# Mutations in a nanobody modelled against an ArnR1-like winged helix-turn-helix protein

The target was the ArnR1-like winged helix-turn-helix domain-containing protein of Ignisphaera aggregans, and the binder was a 120-residue nanobody (VHH).

Target sequence: MNRKRNKLLIVMDILETLSRESIAPTRLAIHVNMPYDRLINILRELESKGLIKIVDGSHSRSVVLTDKGLKLLEELRRIKNILSEYGLL

Starting nanobody sequence: QVQLQESGGGLVQAGGSLRLSCAASGSGGRILVMGWYRQAPGKEREFVAGIDYEGSTKYADSVKGRFTISRDNDTVYLQMNSLKPEDTAVYYCAARLTVGDGDSTRGAYWGQGTQVTVSS

In silico complex, binder last:
Amino acid sequence: MNRKRNKLLIVMDILETLSRESIAPTRLAIHVNMPYDRLINILRELESKGLIKIVDGSHSRSVVLTDKGLKLLEELRRIKNILSEYGLL
Amino acid sequence: QVQLQESGGGLVQAGGSLRLSCAASGSGGRILVMGWYRQAPGKEREFVAGIDYEGSTKYADSVKGRFTISRDNDTVYLQMNSLKPEDTAVYYCAARLTVGDGDSTRGAYWGQGTQVTVSS
């Protein structure tokens, strides 16, 4: 059974990935199984809220997590754990 | 995961200098911020200096003009000049995989620390 991921789960997947590594947007799109154009729109929204940063290098771009983004991820993990304790996940 | 190895601590007379080094290894991600903290006996750990991936630096007021932080890839240095007995502490290296203020400890990896003792 396939269910479309809601935005919360997509954002959490992005933040979890970035908590372990900085990554190019093209590789991140593959990692989270999303078309590039959709991912870029989400990333620009997250960057506008200060949750991530897109950094330009000499020859490539990478996506990195901010301290605020890590704080949000920690809260999301806590909520996920609570829901799991109640059998809602 | 990220492992940090400090070196360069020791005993020095007031007015002297020391250079601390810290090498990071074992990370799958880029180390975006590195820094130094210190903890004297009976006190809370306090920020000393930080440097980000762009080379932007931040210093605690108590060390400005005397300490210089620098970075070469995943190795961070702290040049400590004009040392005072008040600088006596265990100095900890810190590294983060996130961008932000140089004095943030959120998500930081820590070294085991190196003792600096400044005698009067």

Residues are numbered sequentially along each chain, not by an antibody scheme. All structures and binding outcomes here were computed, with no affinity measurements to support them.

The site on the target combined strand residues (Lys53, Val55, Val64, Leu65), loop residues (Glu21, Ser22, Thr66) and a helical face (Asp67, Leu70, Lys71, Glu74). In the starting model, the nanobody's Leu32 (CDR1) rested against Val64 and its Tyr53 (CDR2) against Val55. CDR3 supplied the rest: Thr98 and Val99 lay along the target around Leu65 and Thr66, Thr98 and Ser104 hydrogen-bonded to Asp67, and Arg96 and Arg106 formed salt bridges with Asp67 and Glu74, respectively.

Each round mutated the parent sequence, meaning the best design so far, and was judged against it. All mutations were in the nanobody.

## Round 1: G29T/T98V/R106S

G29T/T98V/R106S was predicted to destabilize the complex. Gly29 in CDR1 had only grazed the target's Arg20 and Glu21. In CDR3, valine removed the hydroxyl of Thr98, a residue hydrogen-bonded to Asp67, and serine could not replace the salt bridge from Arg106 to Glu74. The variant could not be placed reliably on the target; either polar loss might have contributed.

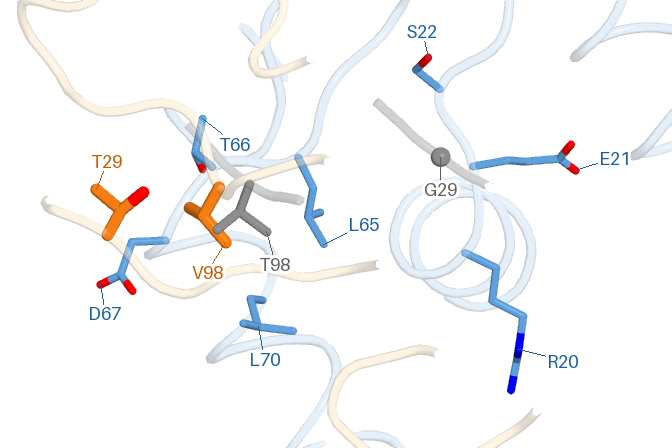
T98V and G29T near target Arg20, Glu21 and Leu65 to Asp67, with old side chains in gray, new ones in orange and target residues in blue. The close-ups each come from a single predicted structure, whose polar contacts are dashed; some don't hold up in repeat predictions, and the text doesn't count them.

## Round 2: L32F/G100D/G107H

L32F/G100D/G107H was predicted to be severely damaging, and its binding mode was uncertain. Leu32 had contacted the target's Val64, while Gly100 and Gly107 in CDR3 had brushed Asp67 and Leu70. Placing an aspartate near Asp67 may have caused repulsion, and losing two glycines may have strained the loop, but no mutation could be blamed individually.

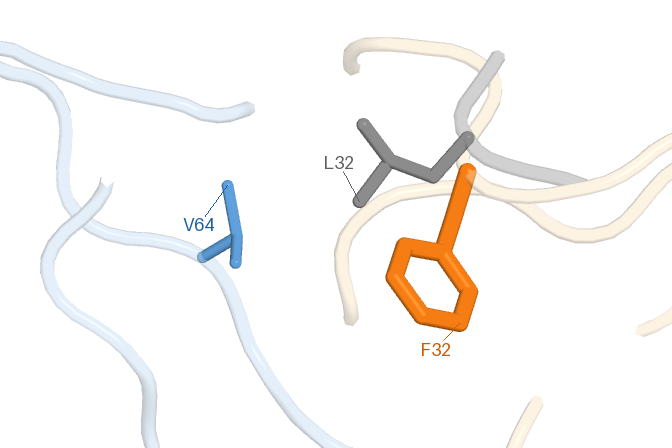
L32F beside target Val64, with the variant overlaid on the parent's pose.

## Round 3: G29I

G29I was expected to reduce affinity. Gly29 had sat at the edge of the interface near the target's Arg20 and Glu21, and the variant had no dependable bound arrangement. A branched hydrophobic side chain may have suited neither these charged neighbours nor the shape of CDR1.

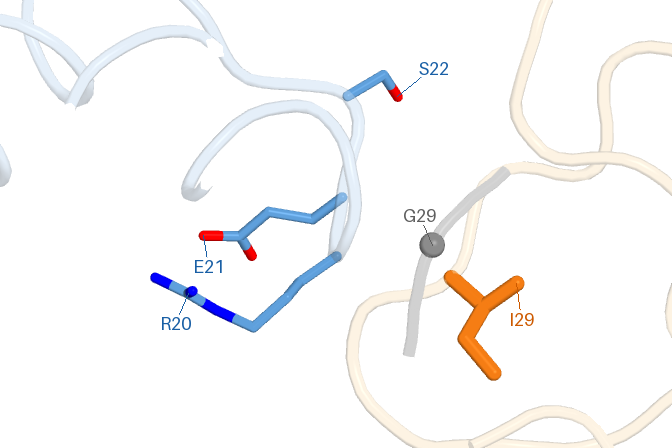
G29I with target Arg20, Glu21 and Ser22.

## Round 4: V99P

V99P was predicted to destabilize the complex greatly. Val99 had nestled against the target's Lys53, Val64 and Thr66 and made main-chain hydrogen bonds with the backbone of Leu65 and Asp67. Proline has no amide hydrogen and restricts the backbone, so it probably disrupted this pairing. No trustworthy binding geometry emerged.

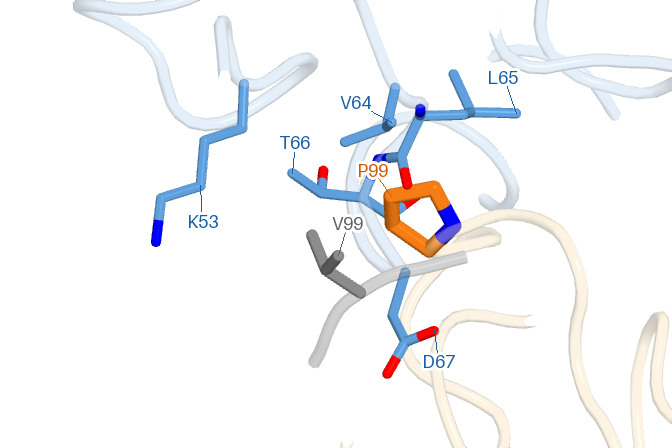
V99P overlaid on the parent's pose, with target Lys53 and Val64 to Asp67.

## Round 5: R106K

R106K was predicted to be damaging. Arg106 had lain against the target's Lys71 while pairing with Glu74, whereas the lysine variant could not be positioned with confidence. Since the charge was retained, the result suggested a need for arginine's reach or its broad guanidinium group.

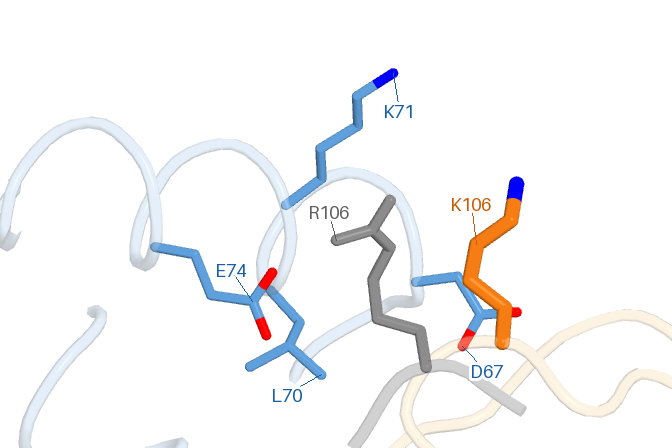
R106K with target Asp67, Leu70, Lys71 and Glu74.

## Round 6: L32Y

L32Y was expected to enhance affinity greatly. Leucine had touched only the target's Val64; tyrosine kept that contact, leaned against Ser22 and hydrogen-bonded to it, and the nanobody shifted on the target. An aromatic ring with a polar tip plausibly suited a spot where a hydrophobic strand residue adjoined a polar loop. This variant became the parent sequence.

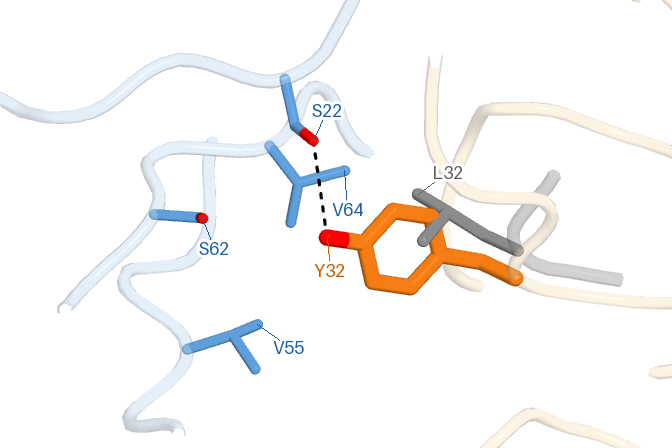
L32Y with target Ser22, Val55, Ser62 and Val64.

## Round 7: I31L

I31L, next to Tyr32 in CDR1, was predicted to destabilize the complex. Neither isoleucine nor leucine touched the target consistently, so the contacts offered no explanation. An indirect effect on loop shape was possible.

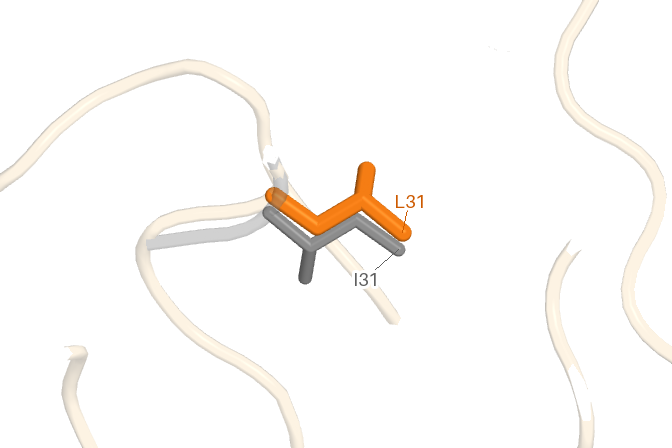
I31L, with no target residue near enough to be drawn.

## Round 8: G29I/I31L/G102L

The combination G29I/I31L/G102L was expected to reduce affinity. Position 29 lost its faint contact with the target's Glu21, while positions 31 and 102 (CDR3) had no lasting contact before or after. Both CDR1 mutations had already been unfavorable singly, so the result said little about G102L.

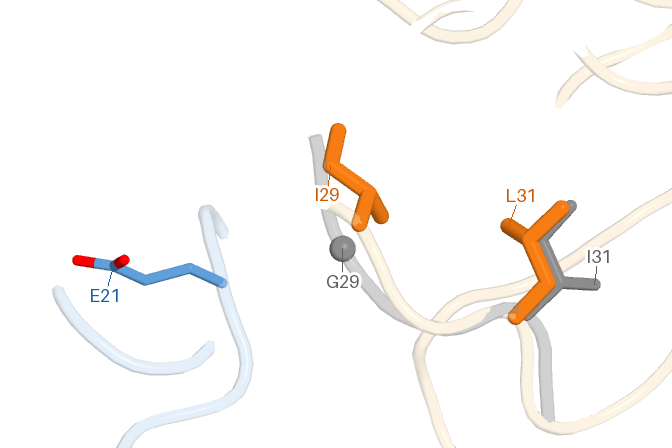
G29I and I31L with target Glu21.

## Round 9: S104Y

S104Y was predicted to be highly damaging. In this parent sequence, Ser104 of CDR3 only skimmed the target's Asp67, so little direct contact was at stake. The variant nevertheless lacked a well-defined binding mode, perhaps because the large ring crowded the loop or the target helix.

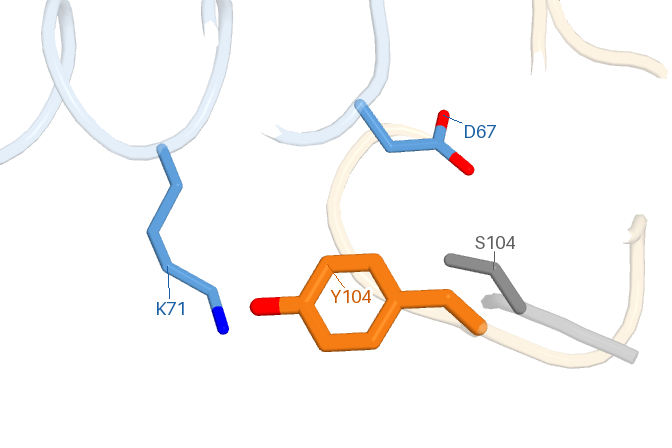
S104Y with target Asp67 and Lys71.

## Round 10: R106K

R106K, now made alongside Tyr32, was expected to reduce affinity sharply. Arg106 had stretched across the target's Leu70 and Lys71 to form its salt bridge with Glu74, despite the positive charge of Lys71. Lysine retained only the Leu70 contact. This supported the inference that the shorter side chain could not engage Glu74 as arginine did.

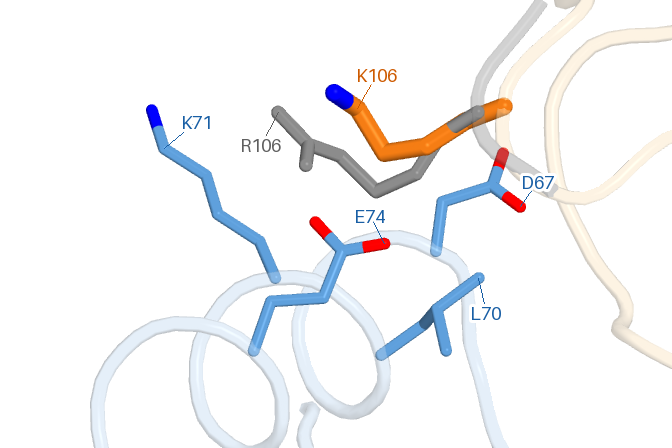
R106K in the Tyr32 background, with target Asp67, Leu70, Lys71 and Glu74.

## Round 11: G28D/G102L/S104G

G28D/G102L/S104G was predicted to stabilize the complex. Asp28 in CDR1 grazed the target's Glu21 as glycine had, Leu102 made no persistent contact, and Gly104 gave up serine's marginal contact with Asp67. Elsewhere, Arg106 gained close contact with Glu74 in addition to its salt bridge. A subtle rearrangement of CDR3 might explain the gain, although this round could not separate the mutations. All three entered the parent sequence.

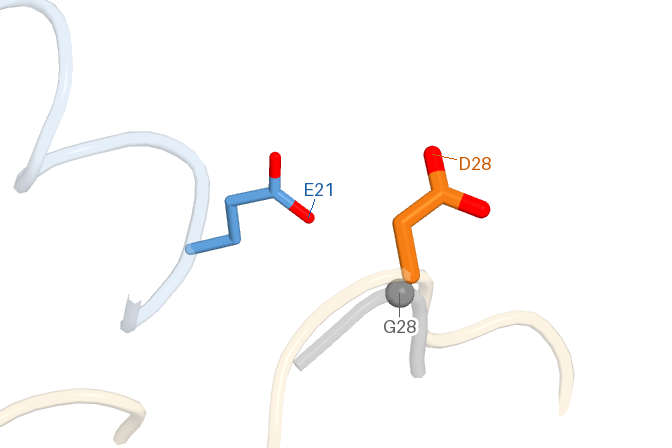
G28D with target Glu21.

## Round 12: I31L

In the updated parent sequence, I31L was again predicted to be damaging. Position 31 still had no stable contact with the target, but the nanobody's Arg106 lost its newly acquired close contact with Glu74. Isoleucine may therefore have helped to set the nanobody's orientation indirectly.

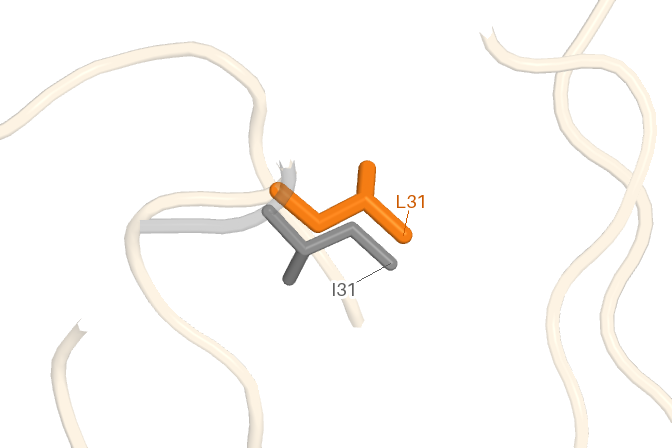
I31L, shown without target residues because none lay close enough.

## Round 13: R96K

R96K in CDR3 was predicted to be advantageous. Lysine preserved the salt bridge with the target's Asp67, and the nanobody's Asp101 moved near that same residue, an approach of like charges that would ordinarily be unfavorable. The contacts thus did not explain the gain, though the smaller cation may have fitted better. Lys96 was carried into the parent sequence.

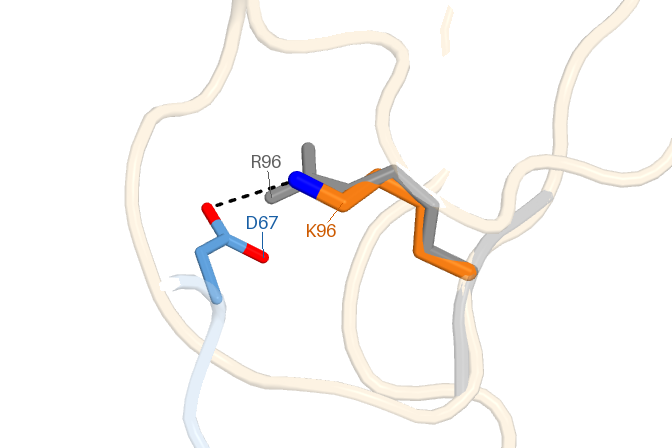
R96K with target Asp67.

## Round 14: Y32T/K96T/V99R

Y32T/K96T/V99R was predicted to destabilize the complex severely, and no credible bound arrangement was found. The mutations removed the ring that spanned the target's Ser22 and Val64, eliminated the charge paired with Asp67, and put a long cation where valine had touched Lys53, Val64 and Thr66. Any of these could have contributed.

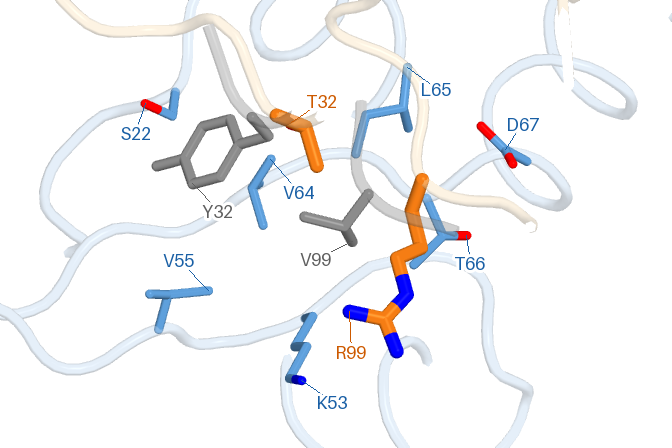
V99R and Y32T overlaid on the parent's pose, with target Ser22, Lys53, Val55 and Val64 to Asp67.

## Round 15: D28G

The reversion D28G was predicted to be tolerated, with essentially no change. Both residues made only glancing contact with the target's Glu21. This suggested that the benefit in round 11 had come from G102L, S104G or the two together. The parent sequence kept Asp28.

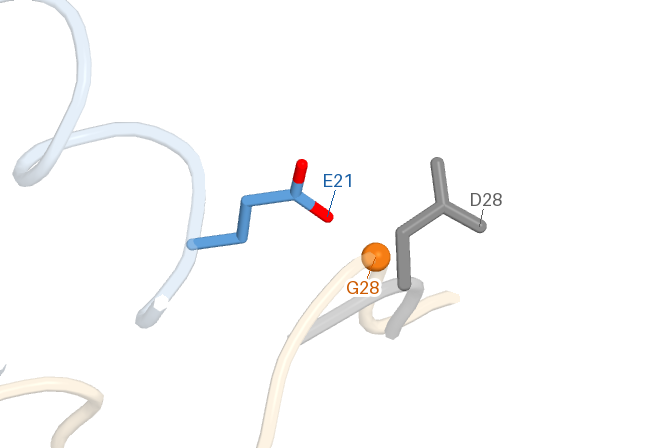
D28G with target Glu21.

## Round 16: R30Q/Y32L/Y53G

A large reduction in affinity was expected for R30Q/Y32L/Y53G. Arg30 in CDR1 had lightly touched the target's Ser22 and Val55, and glutamine reached only Ser22. Leu32 kept the Val64 contact but lost Ser22, while Gly53 in CDR2 no longer covered Val55. Removing both tyrosines probably weakened this side of the interface, although the individual costs were unresolved.

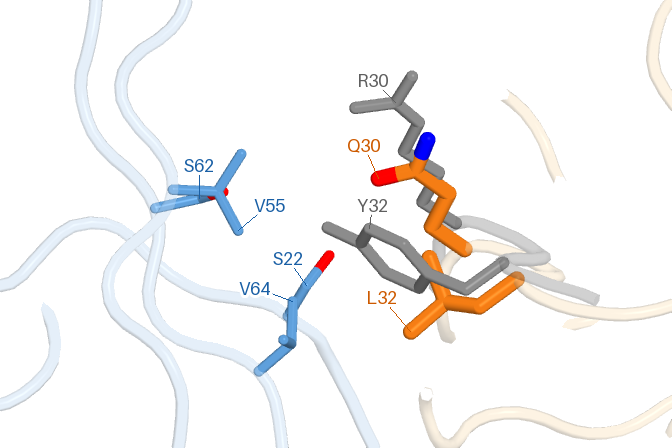
Y32L and R30Q with target Ser22, Val55, Ser62 and Val64.

## Round 17: Y32L

Y32L alone was predicted to destabilize the complex. Leucine again contacted the target's Val64 without engaging Ser22. The nanobody's Arg30 gained a backbone hydrogen bond to Ser22, which apparently did not make up for tyrosine. The penalty was smaller than in round 16, implying that R30Q, Y53G or both had added to that loss.

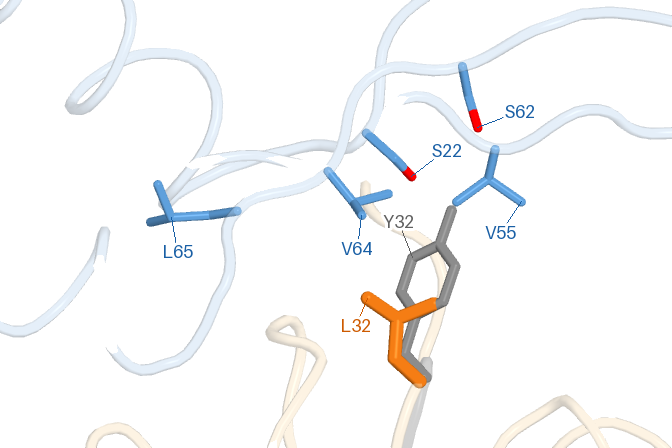
Y32L with target Ser22, Val55, Ser62, Val64 and Leu65.

## Round 18: Y32H

Y32H was predicted to be strongly damaging. Histidine stayed against the target's Val64 but lost both the hydrogen bond and the close contact with Ser22, and the nanobody's Tyr53 lost its hold on Val55. A polar ring was apparently insufficient without tyrosine's length and hydroxyl.

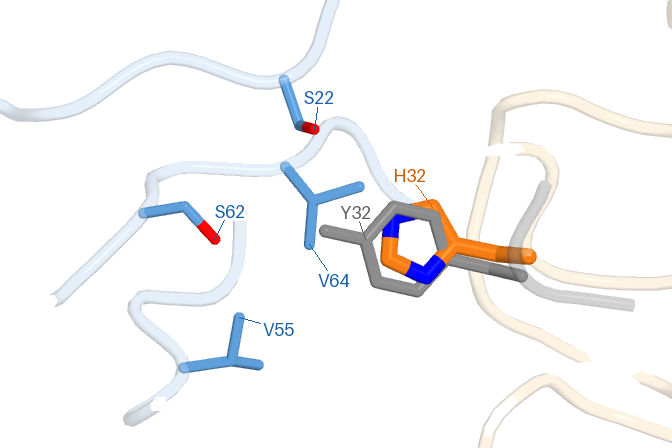
Y32H with target Ser22, Val55, Ser62 and Val64.

## Final design

The best design was that of round 13, which carried G28D/L32Y/R96K/G102L/S104G. It was predicted to bind far better than the starting nanobody, and its interface was modelled with confidence.

Final nanobody sequence: QVQLQESGGGLVQAGGSLRLSCAASGSDGRIYVMGWYRQAPGKEREFVAGIDYEGSTKYADSVKGRFTISRDNDTVYLQMNSLKPEDTAVYYCAAKLTVGDLDGTRGAYWGQGTQVTVSS

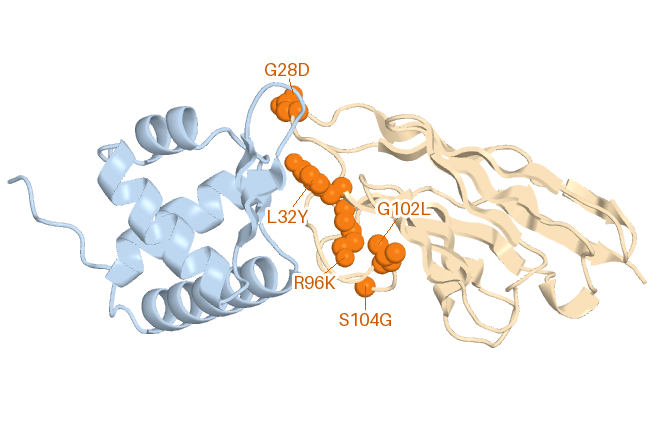
The final complex, with the target in pale blue, the nanobody in pale orange and side chains that differ from the start as orange spheres.

## What the predictions favor for this target

On the strand and loop side of the site, the predictions favored tyrosine at nanobody position 32, covering the target's Val64 while hydrogen-bonding to Ser22; leucine and histidine were both poorer. Nanobody Tyr53 supplied an aromatic contact with Val55, although it was never mutated alone.

At the centre, the models favored a compact hydrophobic residue, Val99, with its backbone free to pair with the target's Leu65 and Asp67. Target Asp67 also received a hydrogen bond from Thr98, a backbone hydrogen bond from Asp101 and a salt bridge from position 96, where lysine outperformed arginine. The preference was reversed at position 106, where arginine crossed the target's Leu70 and Lys71 to reach Glu74. Each acidic residue thus had its own preferred cation.

At the margins, the predictions favored Ile31 and the pairing of Leu102 with Gly104, while aspartate and glycine served equally at position 28. They argued against proline at 99, lysine at 106, tyrosine at 104, isoleucine at 29 and leucine at 31, the last a reminder that a conservative mutation without direct target contact could still lower predicted affinity.